# Redesigning a minibinder for a Winogradskyella lipocalin family protein

Target: MKRLIIMLAAVCISQVYYSCSKDENQENIGVLLIGEWQPRQFVYNCEGIGENTVETGTFCDQDRLIFLANGTFSSISYDNEDNCSTSQSFSGNWAVAENDLFLVVDEDPSVAQIFRANSQILRLGDLLTDNPCDTNFDSQEPSFYYYEYQRVED

Starting binder: SEEKAKRVVKALLDFMSPDERRQVEELVKRTGSSPRSILRAILRVLQSSASSSSSLKARKRRRFGNFPNFSAFREAHPELFKDLLEFLQ

Folding the sequences together gives this model.
Amino acid sequence: MKRLIIMLAAVCISQVYYSCSKDENQENIGVLLIGEWQPRQFVYNCEGIGENTVETGTFCDQDRLIFLANGTFSSISYDNEDNCSTSQSFSGNWAVAENDLFLVVDEDPSVAQIFRANSQILRLGDLLTDNPCDTNFDSQEPSFYYYEYQRVED
Amino acid sequence: SEEKAKRVVKALLDFMSPDERRQVEELVKRTGSSPRSILRAILRVLQSSASSSSSLKARKRRRFGNFPNFSAFREAHPELFKDLLEFLQ
Repeated sequence: MKRLIIMLAAVCISQVYYSCSKDENQENIGVLLIGEWQPRQFVYNCEGIGENTVETGTFCDQDRLIFLANGTFSSISYDNEDNCSTSQSFSGNWAVAENDLFLVVDEDPSVAQIFRANSQILRLGDLLTDNPCDTNFDSQEPSFYYYEYQRVED
Repeated sequence: SEEKAKRVVKALLDFMSPDERRQVEELVKRTGSSPRSILRAILRVLQSSASSSSSLKARKRRRFGNFPNFSAFREAHPELFKDLLEFLQ
């Protein structure tokens, strides 16, 4: 009886100690995503041009991307061509594993890559799977694109 | 489990066209061949194919509006689709 209780306590302590001693809890990109974000830039790099292209002219001030701690997200995007008077929205679930952002809307999953996340900036995008850039005759693969968001402060 | 992930990956690849499988192979060369890396590559190819547009202007406008339709896969493999969603969590 006493030896079994001591063994169970040692197992519980080891599991708690093992969890506390893992520094993996300090790398928490998911916690950095929690909050409200406003898009500011669309950025891409087509292989062979050397520098990133930065575009700023397609975002409305009301555009929002929101990640909640309960695992839900919402996104609303306004059309700047009609004075930001119509919108498109999505909502669903989110999760982060390493640098991947997984989203689920109406049971359909998708993935985005997190290029950067800190207290002020979020860069979400992907590696290009085709050559959407009309940059040369040899159809070079562009390397990536992302949206850069700025955190909305209270 | 890894065995569940491999079964999900295999079933997804069987639903894909030869061109889509080729795109997955190219991504895996860049990102790795673990079951998670292959699944990530599959999702990226499927969401790119659902767009029908390859221009960067079209991608710029579509931010979060390009979710692949899994209804046929879900109907054919409901338990594997449940495993897919659990694996992503």

All structures and outcomes here are computed predictions, with nothing measured in a lab.

## Trial 1: R30->Y + Q47->Y

Problem: How do two tyrosines compare with the baseline, the best design so far?

Solution: They are predicted to impair binding severely, so the starting design remains the baseline. Binder R30 only grazes the target, but binder Q47 rests against target S110 and hydrogen-bonds to the V111 backbone. A bulky ring may not fit there, though the variant has no reliable pose to check.

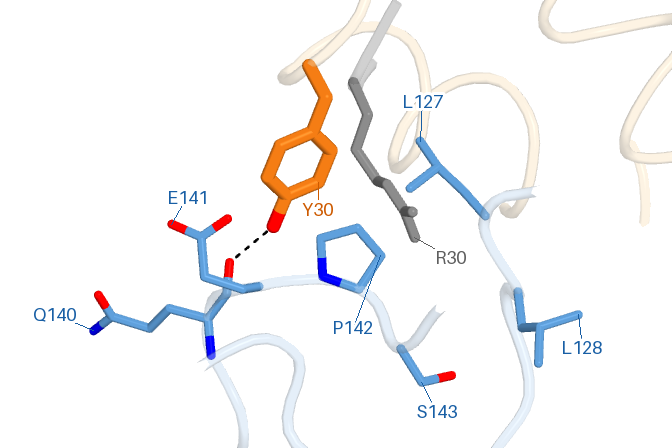
R30->Y near target L127 and E141, with the old side chain gray, the new one orange and target residues blue. Dashes in these pictures mark polar contacts in a single prediction; the text follows the consensus of the predictions, so the two can differ.

## Trial 2: F67->L + R74->Q

Problem: What happens when the binder trades a ring and a positive charge for smaller side chains?

Solution: Predicted affinity is far lower, with no dependable binding pose. Binder F67 lies against target L103, V105, D108 and S110, while binder R74 forms salt bridges with target E107 and D108. Leucine covers less surface and glutamine has no charge, so either could be responsible.

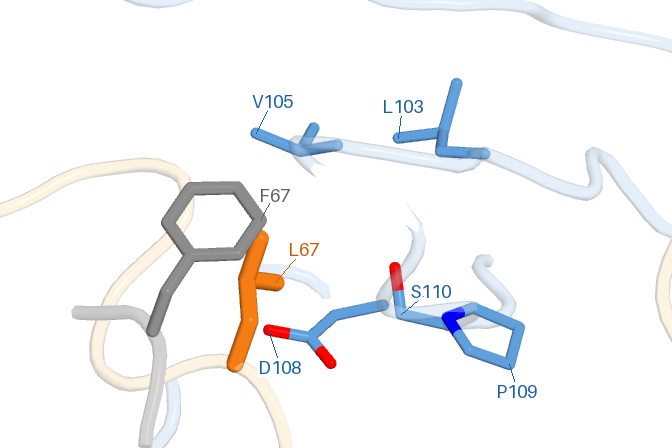
F67->L beside target L103, V105 and S110.

## Trial 3: R36->A + L84->V + L88->M

Problem: How does the binder respond to one substitution in helix 3 and two in helix 6?

Solution: The calculation strongly disfavors the set and cannot place it reliably. Binder R36 and L84 only skim the target, whereas L88 nestles against target F102 and P109. Flexible methionine may fit less well, but the three effects cannot be separated.

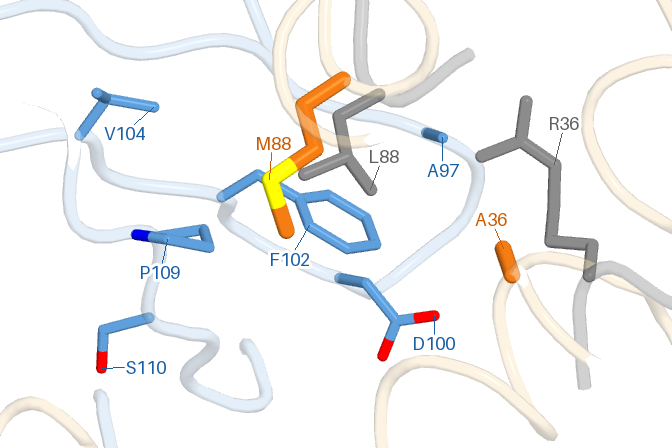
L88->M and R36->A near target A97, F102 and P109.

## Trial 4: Q47->V + K60->F + F64->Y

Problem: What comes of replacing two polar side chains with hydrophobic ones and adding a hydroxyl to a ring?

Solution: The variant is predicted to bind much worse, and its pose is uncertain. Valine cannot make the binder's side-chain hydrogen bond to target V111, and phenylalanine cannot form a salt bridge with target E55. Binder Y64 would also bring a polar group toward greasy target L65, L103 and L124.

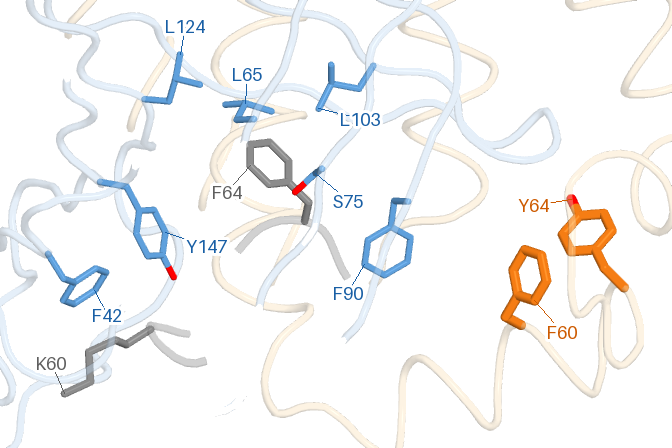
F64->Y and K60->F, overlaid on the baseline pose, near target F42, L103 and L124.

## Trial 5: S54->G + P68->Q

Problem: What do two substitutions at lightly contacting loop positions do?

Solution: They are predicted to impair binding. Binder Q68 gains a backbone hydrogen bond with target P109, but binder F70 loses its hold on target D108, and binder Q47 leaves target S110. Adding glycine and removing proline both free the backbone, which may unsettle these contacts.

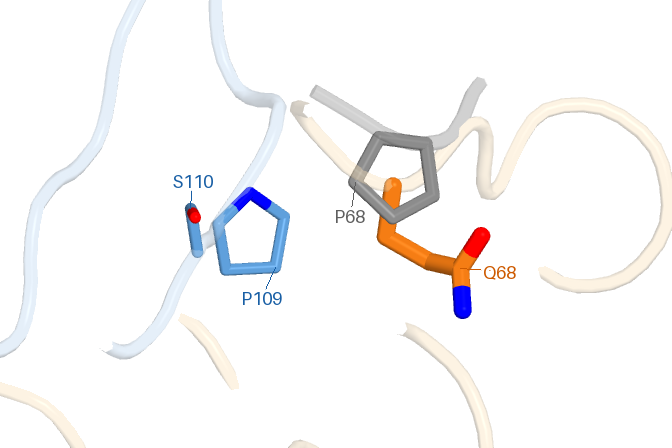
P68->Q beside target P109 and S110.

## Trial 6: Q23->E + L88->Q

Problem: How does an added negative charge fare alongside a leucine turned polar?

Solution: Predicted affinity is much lower, and no trustworthy pose emerges. Binder Q23 merely brushes target T129. Position 88 seems the likelier cause, since glutamine is a poor chemical match for target F102 and P109.

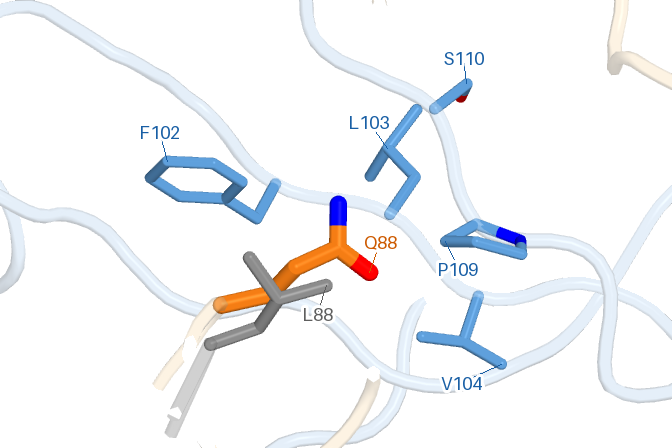
L88->Q near target F102 and P109.

## Trial 7: F67->N + F70->S

Problem: What if two loop phenylalanines become small and polar?

Solution: This pair is heavily disfavored by the calculation, which finds no convincing complex. Binder F67 covers target L103 and V105, and binder F70 leans on target D108 and P109. Asparagine and serine probably cannot replace that broad nonpolar surface.

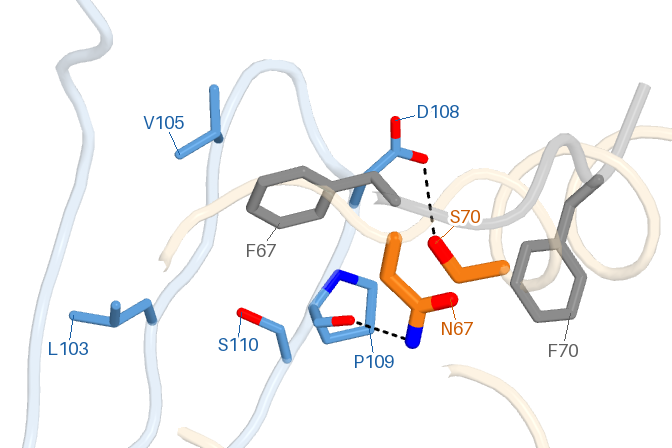
F67->N and F70->S near target L103, V105, D108 and P109.

## Trial 8: Q23->E + K60->A

Problem: What does Q23->E do when paired with a shortened lysine?

Solution: Predicted affinity is essentially unchanged, and the baseline stays. Binder A60 still touches target F42 but loses the E55 salt bridge and the backbone hydrogen bond to Y147, so both look dispensable here. Binder E23 appears tolerated, pointing to L88->Q as the trouble in trial 6.

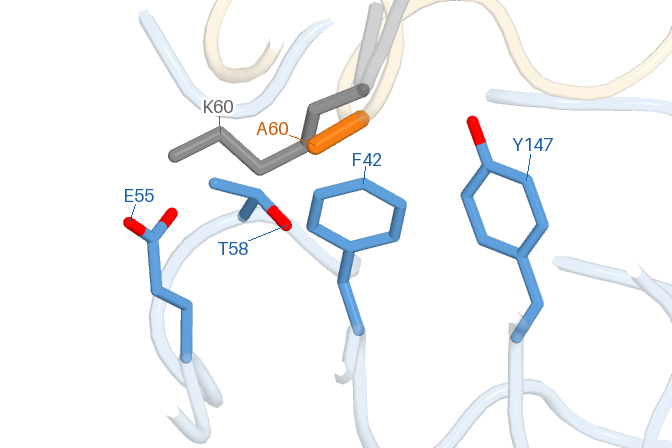
K60->A near target F42, E55 and Y147.

## Trial 9: L43->A + P68->S

Problem: What follows from trimming a helix leucine and replacing the loop proline?

Solution: The design is predicted to bind far worse and has no settled pose. Binder L43 sits against target F102 and V111, where alanine would probably leave a gap. Losing the proline may contribute too.

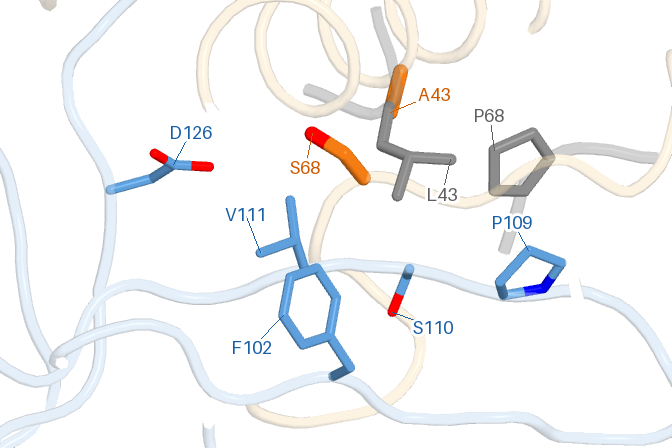
P68->S and L43->A, overlaid on the baseline pose, near target F102, P109 and V111.

## Trial 10: R61->Q + F81->H

Problem: How do glutamine in helix 4 and histidine in helix 6 affect the binder?

Solution: They are predicted to improve binding, and both enter the baseline. Binder F81 lay against target E107 and P109; H81 stays against E107 and hydrogen-bonds to its backbone. A polar ring plausibly suits this acidic loop, though the credit may be shared with Q61, which gives up a faint contact with target Y147. Elsewhere, binder L85 reaches target E107, while binder S48 loses its hydrogen bond to target T129.

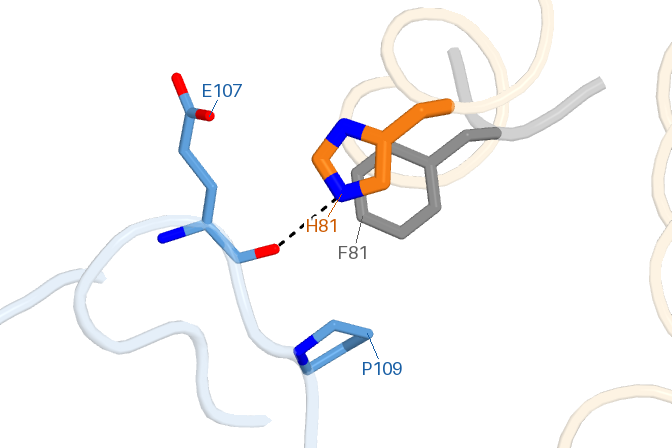
F81->H beside target E107 and P109.

## Trial 11: K60->H + P68->S

Problem: How does the new baseline take histidine at 60 with serine at 68?

Solution: Predicted affinity is lower. Binder H60 keeps contact with target F42 and swaps the E55 salt bridge for a hydrogen bond to T58. Binder S68 stays peripheral, but neighboring F67 slips off target D108, perhaps because the loop is less rigid.

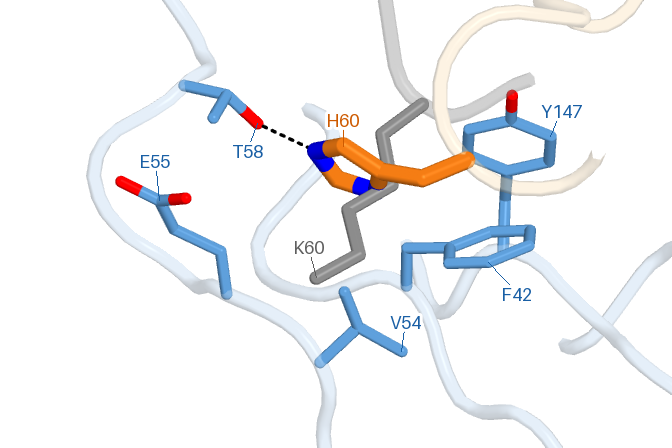
K60->H near target F42, E55 and T58.

## Trial 12: R59->H + L84->I + L85->T

Problem: What results from a shorter side chain at 59 and two beta-branched ones in helix 6?

Solution: The calculation disfavors them by a wide margin, leaving the pose unresolved. Binder R59 stretches along target L128 and Y145, and binder L85 contacts target V104, E107 and P109. The replacements may not reach as far, and beta-branching can weaken a helix.

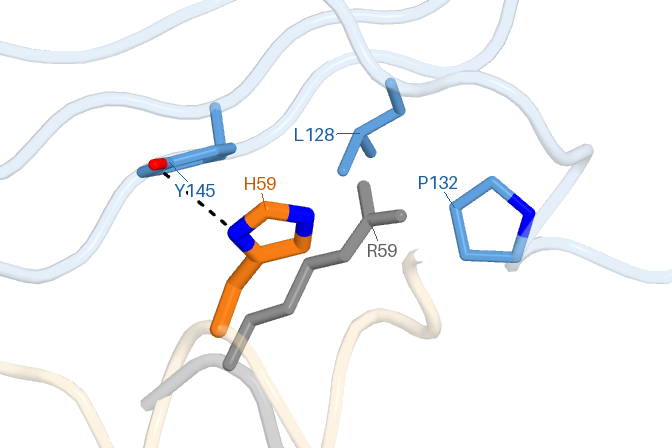
R59->H near target L128, P132 and Y145.

## Trial 13: P68->A + L84->V

Problem: What is the effect of shrinking two residues that skim target P109?

Solution: The pair is predicted to impair binding greatly. Binder A68 gains a backbone hydrogen bond with target P109, while V84 loses steady contact. Binder R44, R63 and F70 also lose interactions with target Q113, S77 and D108, respectively. These scattered changes do not fully explain so large a drop.

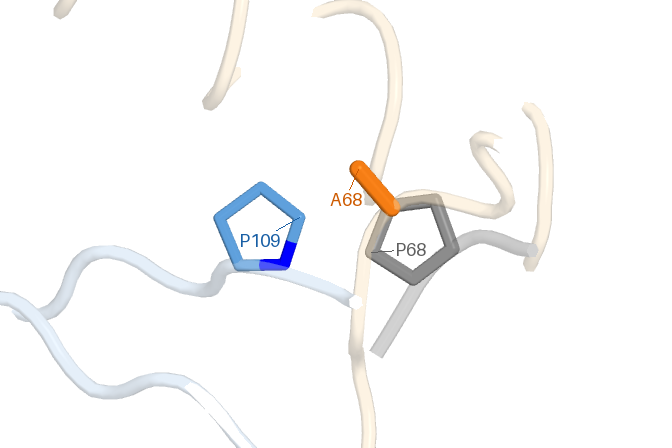
P68->A beside target P109.

## Trial 14: Q47->F + S54->W + H81->R

Problem: How does the interface respond to three larger side chains?

Solution: The variant is predicted to bind much worse, with no credible pose. Binder F47 cannot make glutamine's hydrogen bond to target V111, and binder R81 may not reproduce histidine's fit against target E107. Tryptophan also adds bulk near target P132, so the cause remains open.

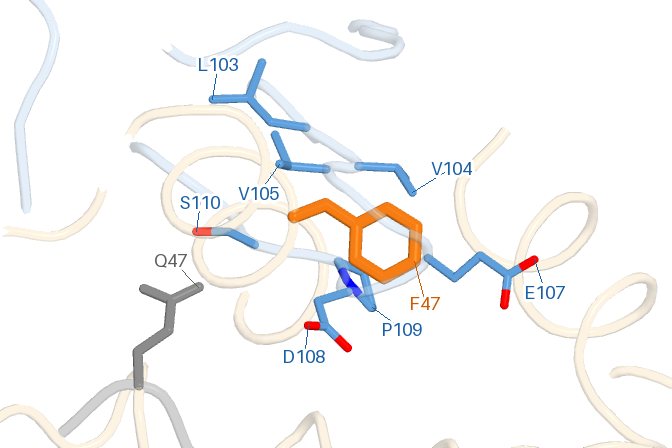
Q47->F, overlaid on the baseline pose, near target P109 and S110.

## Trial 15: R44->Q + L56->F + K60->H

Problem: What happens when histidine at 60 comes with glutamine at 44 and phenylalanine at 56?

Solution: Predicted affinity is higher, and all three join the baseline. Binder F56 keeps leucine's contacts with target F42 and Y44, leaves C133, and reaches L128, P132 and Y145. Binder H60 loses the salt bridge to target E55 but also meets Y145, suggesting that rings suit this aromatic patch. Binder Q44 trades a salt bridge with target D126 and a hydrogen bond to Q113 for a hydrogen bond to the L127 backbone, while binder R40 picks up D126. No substitution earns the credit alone, and K60->H was also in disfavored trial 11.

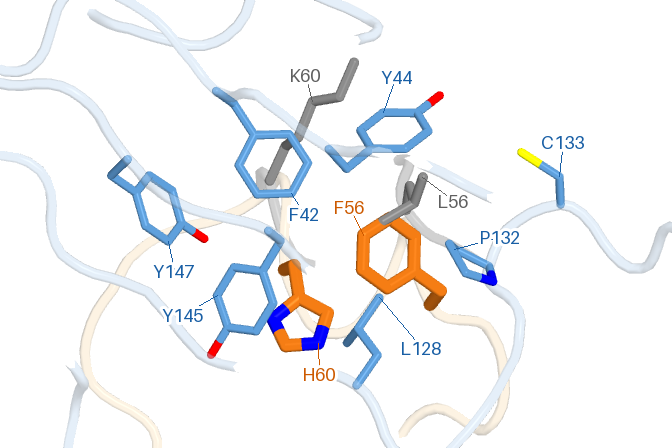
L56->F and K60->H among target F42, Y44, P132 and Y145.

## The resulting design

The best design carries R44->Q + L56->F + K60->H + R61->Q + F81->H. It is predicted to bind far better than the start, with a confidently modelled interface.

Final binder: SEEKAKRVVKALLDFMSPDERRQVEELVKRTGSSPRSILRAILQVLQSSASSSSSFKARHQRRFGNFPNFSAFREAHPELHKDLLEFLQ

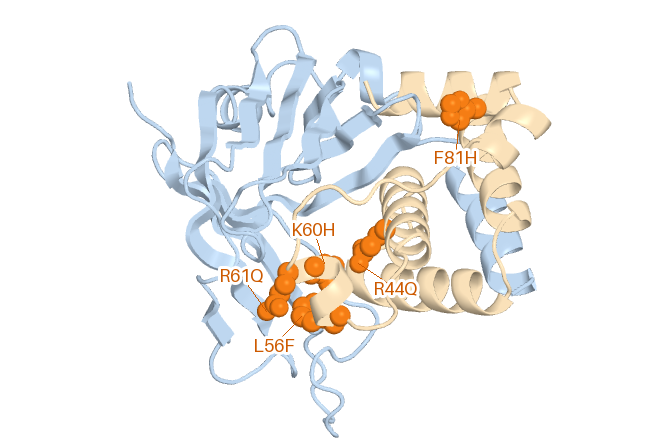
The final complex, with the target pale blue, the binder pale orange and the changed side chains as orange spheres.

## What this target wants

The predictions favor hydrophobic coverage of the target's F102 to V111 stretch, supplied by binder leucines at 43, 85 and 88 and phenylalanines at 64, 67 and 70. They also favor rings at binder 56 and 60 against target F42, Y44 and Y145, although alanine appears tolerated at 60.

Polar contacts complete the modelled interface. Binder R40 pairs with target D100 and D126, R59 with D130, and R74 with E107 and D108. Binder Q44, Q47 and H81 hydrogen-bond to the target backbone.

The calculation disfavors every variant that shrinks the binder's hydrophobic anchors, puts an aromatic or valine at 47, or replaces P68, even though that proline hardly meets the target. Since substitutions always came in groups, these preferences for individual positions remain inferences.